Designing a minibinder for a bacterial DUF5615 domain-containing protein

This site poses a problem of charge and shape: a cluster of aspartates and glutamate lies near an arginine-rich stretch, with loop backbone open to hydrogen bonding. A binder must meet both charged surfaces while accommodating the polar groups it covers. All structures and outcomes here come from evaluating computed models, and none is measured.

The target, a bacterial DUF5615 domain-containing protein: MSTLSVKLDENMAQTHVEFLQQAGYNCDRVTNEGLSGADDDIVWQQVCAEERFFITLDLDFSDVRRFLPGTHPGILLLRSRNRSRQAVLDILARVLREQPLETLKGCLVVADEIQTRIRRPPIS

The starting 68-residue minibinder: NEEAILRELFPESISSDELDEFNARYPDEAARERAKIEYGKRLLATPDGEKTRAQRRFVRLVRRRLAQ

A model of the two together, with the target as the first chain:
Amino acid sequence: MSTLSVKLDENMAQTHVEFLQQAGYNCDRVTNEGLSGADDDIVWQQVCAEERFFITLDLDFSDVRRFLPGTHPGILLLRSRNRSRQAVLDILARVLREQPLETLKGCLVVADEIQTRIRRPPIS
Amino acid sequence: NEEAILRELFPESISSDELDEFNARYPDEAARERAKIEYGKRLLATPDGEKTRAQRRFVRLVRRRLAQ
Repeated sequence: MSTLSVKLDENMAQTHVEFLQQAGYNCDRVTNEGLSGADDDIVWQQVCAEERFFITLDLDFSDVRRFLPGTHPGILLLRSRNRSRQAVLDILARVLREQPLETLKGCLVVADEIQTRIRRPPIS
Repeated sequence: NEEAILRELFPESISSDELDEFNARYPDEAARERAKIEYGKRLLATPDGEKTRAQRRFVRLVRRRLAQ
């Protein structure tokens, strides 16, 4: 079982949570319950406070200047033209076949139907 | 131009689960596209306190595109 804790954004599906759980990750999903009126900033603060790797469909999380690698637990943005459960799952599954999520800690990762692009923390 | 923007940005307003349910509810493409527009117009008229986080983000994106 992986020690990496993962949080999926509310725009992802329960089937994506189940997939990651079956792959051995401690994973749950952001819900709107109790977060009425919450913005991306509040969700992001919670993710960072919990030190969880964050997976989302929201392109606002792709800004490397705002989400500088090495300053957060890691972000995987799934950039899918088709946001159906299966289309998103296909990209997520491919990323996991390429490497375990543990290798992506602290990174800003953007994955589409074809490729995975990883922006890593700077090396000192 | 408003209607094209509302159709383009519709997926930002809902989850992946909700999108699959929406598509199943509207199998006719023309009715589906009209439903996206009507939904978007309702959200533009809805107070922020009555919207979800995704719906508020959608409205923000739509308004930004309309201001361009």

Initially, binder residues 11 to 20 lie along the target's Asn11 and Arg83 to Arg85, while arginines on the binder's fourth helix face the acidic cluster. Every mutation is in the binder, and each step builds on the best design so far.

Is Glu12 to Lys with Arg60 to Gln predicted to strengthen or weaken binding? To weaken it. Glu12, in the first helix, forms a salt bridge with target Arg83, and Arg60, in the fourth, grazes target Asp60. The variant cannot be placed reliably, so repulsion between lysine and Arg83 is only a possibility.

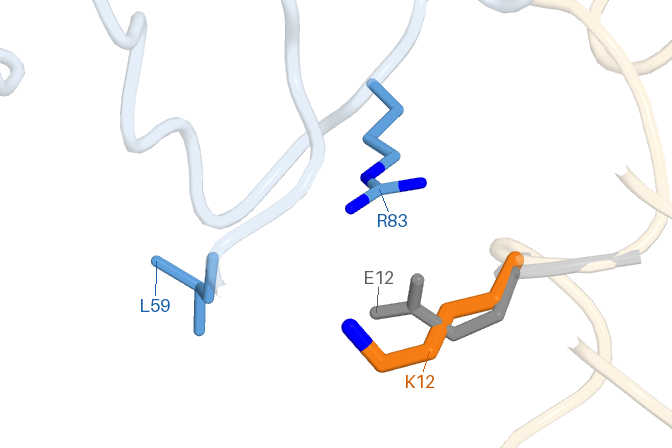
Glu12 to Lys near target Leu59 and Arg83, with the old side chain gray, the new one orange and target residues blue. Dashes in these pictures mark polar contacts in a single prediction; the description keeps to bonds found in a majority of the models.

How does Glu12 to Asp with Arg60 to Val compare with the starting design? It falls behind in predicted binding, again without a dependable placement. Aspartate keeps the negative charge but has a shorter reach toward target Arg83. Losing Arg60 could also contribute.

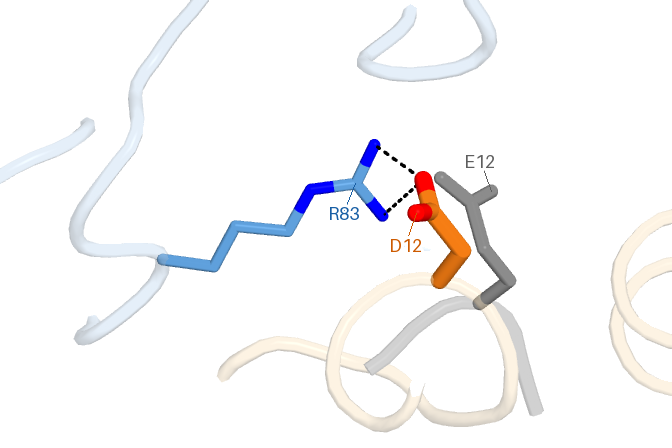
Glu12 to Asp beside target Arg83.

What does Pro11 to Arg with Leu19 to Gln do to binding? It boosts predicted binding, and both mutations are kept. Arg11 retains proline's backbone hydrogen bond to target Arg83 and adds one to the Ser80 backbone, despite approaching positive Arg79. In the second helix, Leu19 simply leans on target Arg83, whereas Gln19 lies along Asn82 to Ser84 and bonds to the Arg83 backbone. Polar side chains plausibly suit this loop, though neither mutation is tested alone.

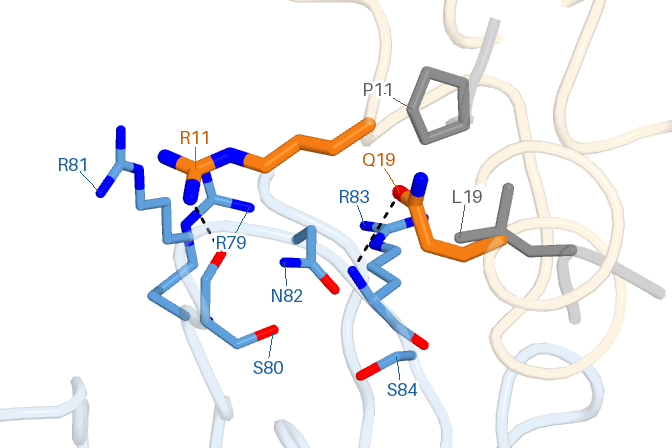
Pro11 to Arg and Leu19 to Gln with target residues Arg79 through Ser84.

Does Asp17 to Ser with Arg53 to Tyr hold the target more tightly? Seemingly not; the predicted grip loosens greatly. Ser17 gives up the second helix's aspartate bridge to target Arg85. In the fourth helix, Tyr53 hydrogen-bonds to target Asp40 but cannot replace arginine's salt bridges to Asp9, Glu10 and Asp40. Losing charge pairs on both surfaces probably explains the drop.

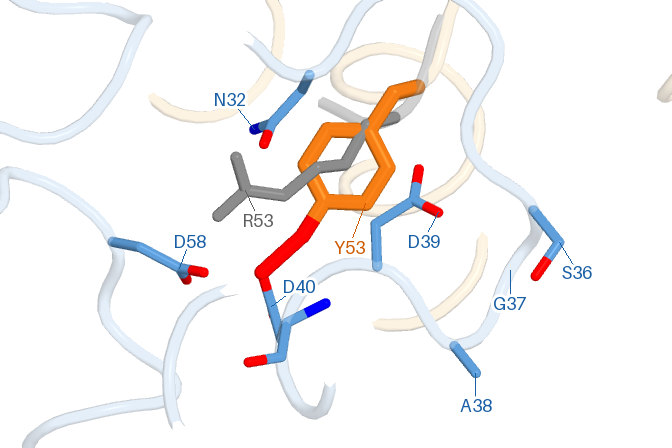
Arg53 to Tyr near target Asp39, Asp40 and Asp58.

Should Ser15 to Gln with Gln19 to Tyr strengthen or weaken binding? The prediction is weaker binding. In the binder's loop, Gln15 keeps serine's contact with target Asn11 and adds a bond to the Glu10 backbone. Tyr19 covers the same target residues as glutamine but loses the Arg83 backbone bond, which may outweigh that gain.

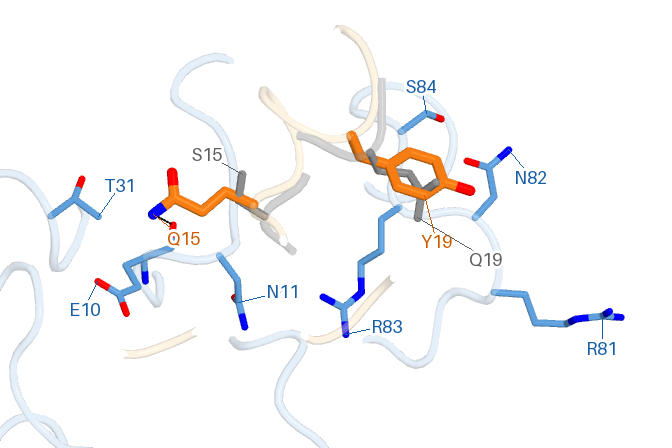
Gln19 to Tyr and Ser15 to Gln near target Glu10, Asn11 and Arg83.

How does Ile14 to Ser with Leu61 to Ile stack up against the best design so far? Far behind in predicted binding. Loop residue 14 keeps its backbone bond to target Arg83, and residue 61 loses only a glancing touch on target Leu59. These direct contacts explain little, although binder Gln19 and Arg60 lose polar interactions elsewhere.

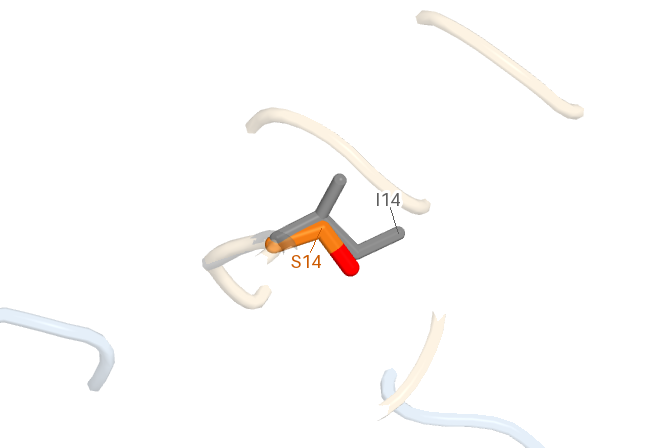
Ile14 to Ser, with no target residue close enough to draw.

How does Glu12 to Leu with Arg56 to His change binding? It sharply erodes predicted binding. Glu12 by now bridges target Arg79 and Arg83, whereas leucine only brushes Arg83. In the fourth helix, His56 still touches target Gly37 but lacks arginine's bond to its backbone. Neither replacement appears to make up for the polar contacts removed.

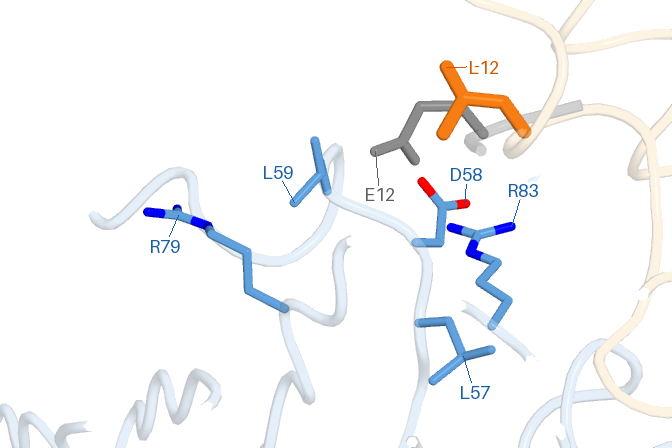
Glu12 to Leu near target Asp58, Arg79 and Arg83.

Does Ser15 to Thr with Arg57 to Lys give a tighter hold? Seemingly yes; predicted binding improves, and both mutations carry forward. Thr15 rests against target Asn11 as serine does. In the fourth helix, Lys57 preserves arginine's salt bridges to target Asp58 and Asp60 and also reaches Asp40, while binder Arg56 regains a bridge to target Asp39. Lysine's compact charged tip may fit well among these acids, though threonine could contribute too.

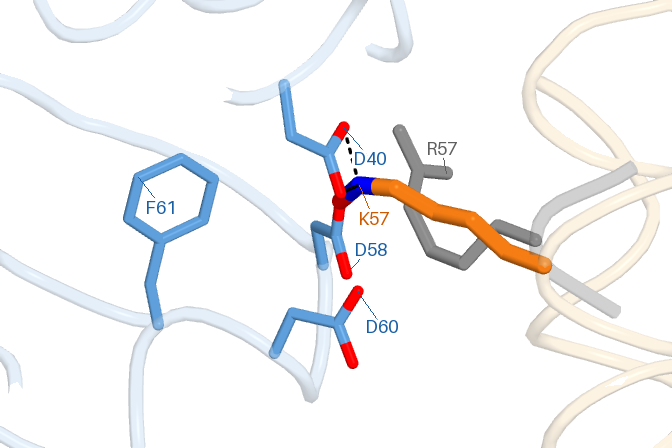
Arg57 to Lys among target Asp40, Asp58, Asp60 and Phe61.

Is Glu12 to Tyr with Lys57 to Arg expected to help or hurt binding? To hurt it. Tyr12 trades salt bridges to target Arg79 and Arg83 for contact with Leu59 and Arg83. Arg57 keeps the bridges to target Asp58 and Asp60 but misses Asp40. This fits a preference for lysine without isolating it.

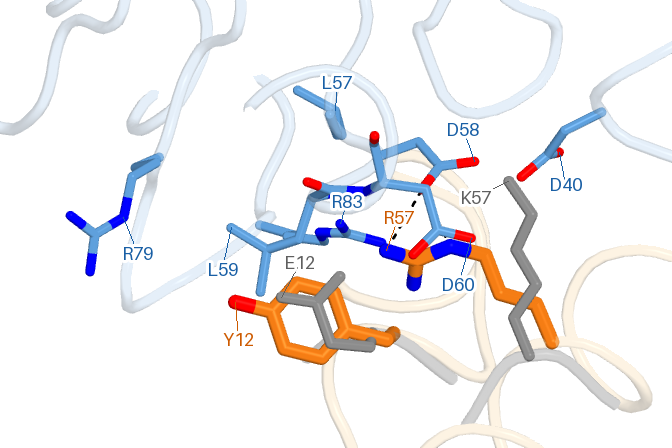
Lys57 to Arg and Glu12 to Tyr near target Asp40, Asp58, Asp60 and Arg83.

Where does Glu12 to Ala with Leu61 to Ala stand against the best design so far? Far ahead in predicted binding, so both are adopted. Ala12 gives up the bridges to target Arg79 and Arg83, but removes a negative charge near target Asp58 and makes a backbone bond to Arg83. Neither leucine nor alanine at 61 consistently touches the target. Elsewhere, binder Thr52 and the Arg53 backbone engage target Glu10. A small, neutral residue 12 may let the chains settle together, though an indirect effect of Ala61 remains possible.

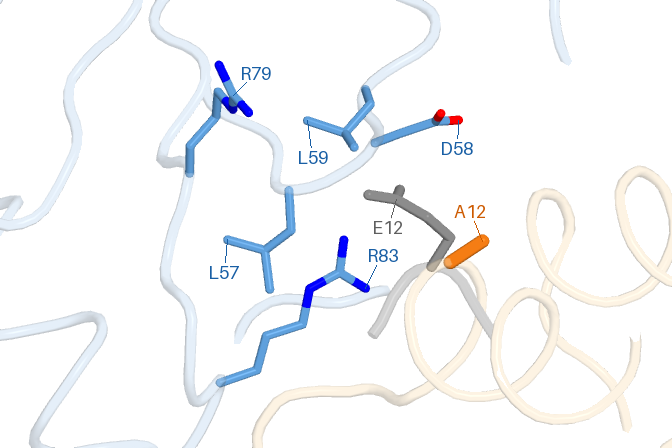
Glu12 to Ala near target Asp58, Leu59, Arg79 and Arg83.

What effect does Asp17 to Glu with Arg53 to Tyr have? It cuts predicted binding severely. Glu17 touches target Ala13 and Arg85 but loses the Arg85 salt bridge despite keeping its charge. Tyr53 again bonds to target Asp40, forfeiting arginine's bridges to Asp9, Asp40 and Asp58. A neutral ring seems poorly matched to this acidic patch.

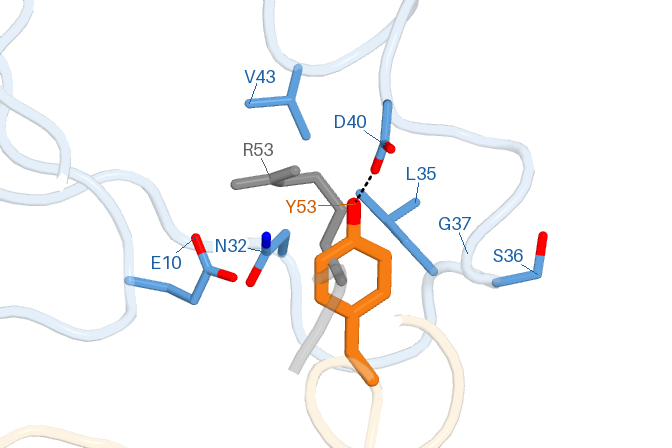
Arg53 to Tyr near target Glu10, Asn32, Leu35 and Asp40.

Does Thr15 to Leu with Ala54 to Gln tighten the grip? Seemingly not; the modelled hold is much looser. Leu15 still meets target Asn11. In the fourth helix, Ala54 just skims target Asp58, whereas Gln54 touches Asn11 and makes a backbone bond to Glu10. However, binder Ala12 and Ser16 lose bonds to target Arg83 and Ser84 respectively, so the added bulk may disturb the fit.

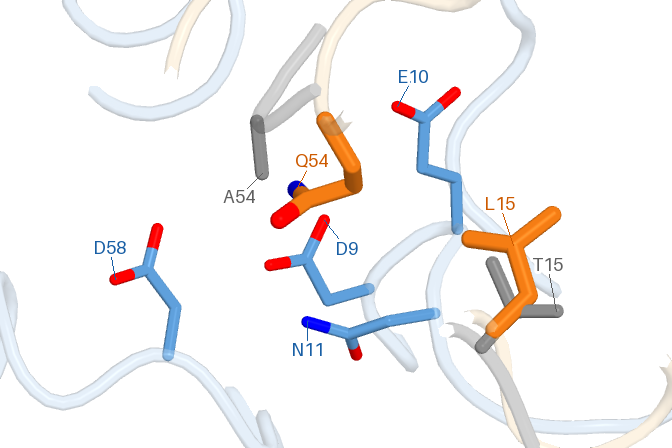
Ala54 to Gln and Thr15 to Leu near target Asp9, Glu10, Asn11 and Asp58.

Is Ser13 to Gly with Ser16 to Lys predicted to strengthen or weaken binding? To weaken it greatly, leaving no trustworthy arrangement. Ser13 hardly meets target Arg83, but Ser16, opening the second helix, pairs backbones with target Asn11 and bonds to the backbone from Arg83 to Arg85. Lysine is probably too long for that niche, and glycine may loosen the first helix.

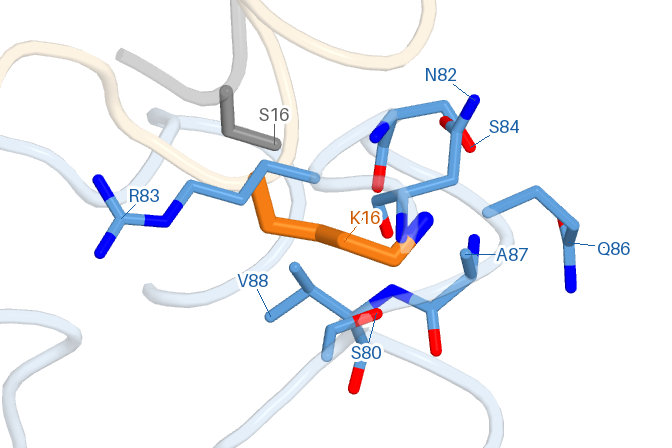
Ser16 to Lys, laid onto the earlier design's pose, near target Arg83, Ser84 and Val88.

How does Ser13 to Leu with Gln19 to Val measure up? It trails far behind in predicted binding. Leu13 loses serine's faint touch on target Arg83. Val19 still meets target Arg83 and Ser84 but cannot reproduce glutamine's hydrogen bond, and binder Asp20 and Asn23 lose bonds to target Arg85 and Asn82 respectively. This stretch seems to reward polar side chains.

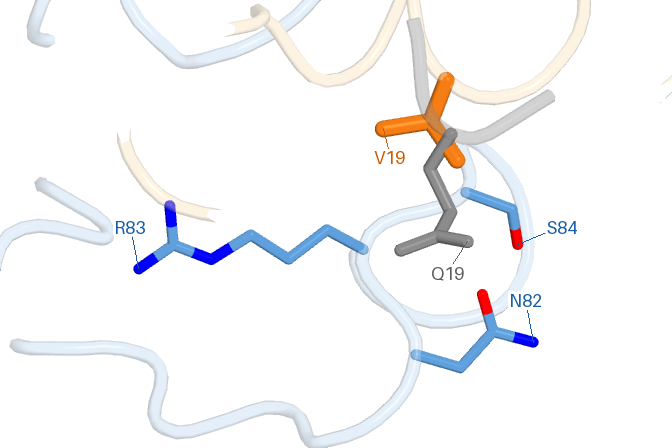
Gln19 to Val beside target Asn82, Arg83 and Ser84.

What does Arg53 to Asp with Lys57 to Asn do to binding? Predicted binding falls steeply, and the binder shifts position. Both residues lose their salt bridges to the target's aspartates, leaving Asp53 against target Ser36 and Asn57 against Ala38. Replacing positive charges with an acid and an amide probably removes the attraction anchoring this helix.

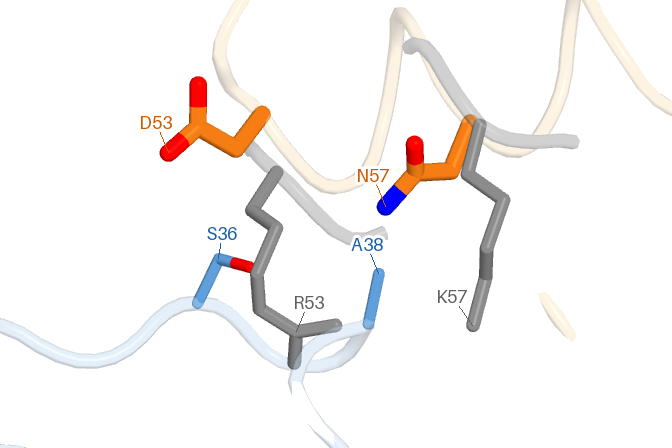
Arg53 to Asp and Lys57 to Asn near target Ser36 and Ala38, with the old binder laid onto the new pose.

Does Gln19 to Tyr with Thr52 to Lys hold on more firmly? Seemingly not; the computed grip is far weaker. Tyr19 again lacks the bond to the target's Arg83 backbone. Loop residue 52 touches target Glu10 either way, and lysine gains no salt bridge. Binder Asn23 also loses target Asn82, and binder Phe58 leaves target Asp58 and Asp60, suggesting a wider disturbance.

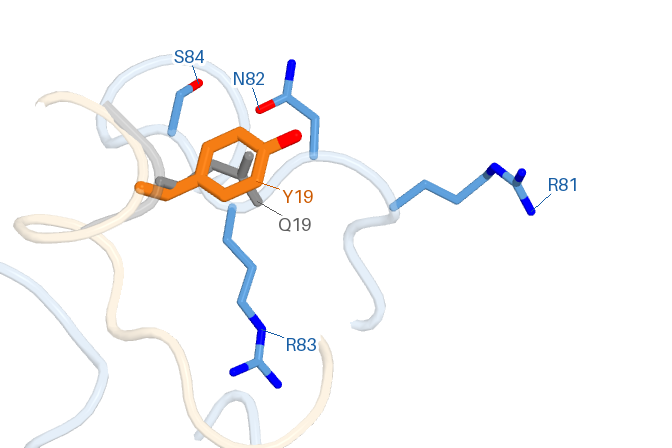
Gln19 to Tyr alongside target Arg81 through Ser84.

Should Ser13 to Gln with Lys57 to Tyr raise or lower affinity? Predicted affinity is much lower. Residue 13 stays marginal to target Arg83, while Tyr57 makes no lasting contact where lysine bridges target Asp40, Asp58 and Asp60. The lost charge is the likelier cause.

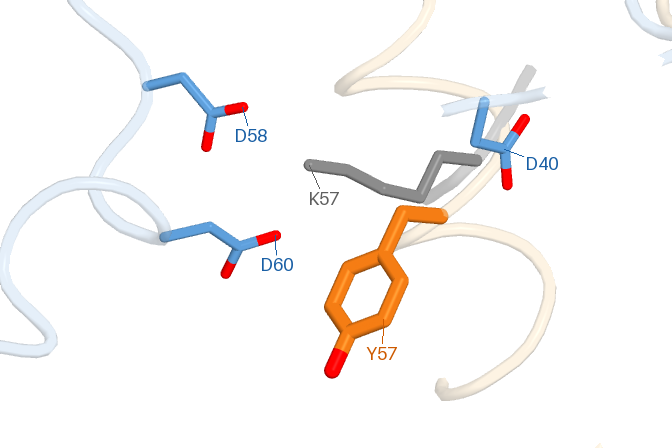
Lys57 to Tyr near target Asp40, Asp58 and Asp60.

How does Ser16 to Asp with Phe58 to Glu compare with the best design so far? It is far behind in predicted binding, with its placement uncertain. Aspartate may be unable to reproduce serine's bonds to the target backbone from Arg83 to Arg85. Phe58, in the fourth helix, lies against target Asp58 and Asp60, which would probably repel glutamate.

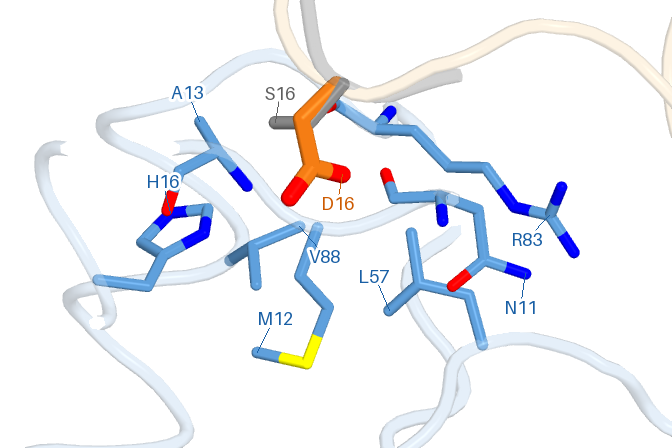
Ser16 to Asp, laid onto the earlier design's pose, near target Asn11, His16 and Arg83.

The best design overall combines Pro11 to Arg, Glu12 to Ala, Ser15 to Thr, Leu19 to Gln, Arg57 to Lys and Leu61 to Ala. Its interface is modelled with confidence, and its predicted binding is far better than at the start.

The final sequence: NEEAILRELFRASITSDEQDEFNARYPDEAARERAKIEYGKRLLATPDGEKTRAQRKFVRAVRRRLAQ

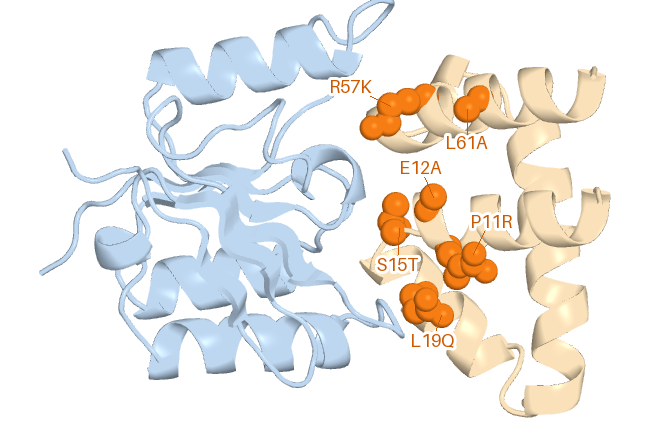
The final complex, with the target pale blue, the binder pale orange and side chains that differ from the start as orange spheres.

Because mutations come in pairs, preferences at single positions remain inferences. At the acidic cluster, the predictions favor positive side chains: binder Arg53 against target Asp9, Asp40 and Asp58, and binder Lys57 against target Asp40, Asp58 and Asp60, with binder Phe58 alongside. Around target Arg83, they favor a close fit rich in hydrogen bonds, using the binder backbone at 11, 12 and 14, a small serine at 16 and glutamine at 19. Binder Asp17 and Asp20 supply acidic partners for target Arg85.

The predictions disfavor neutral or acidic replacements at binder positions 53 and 57, bulk at 12 and 15, charge at 16, and side chains at 19 that miss the target's Arg83 backbone.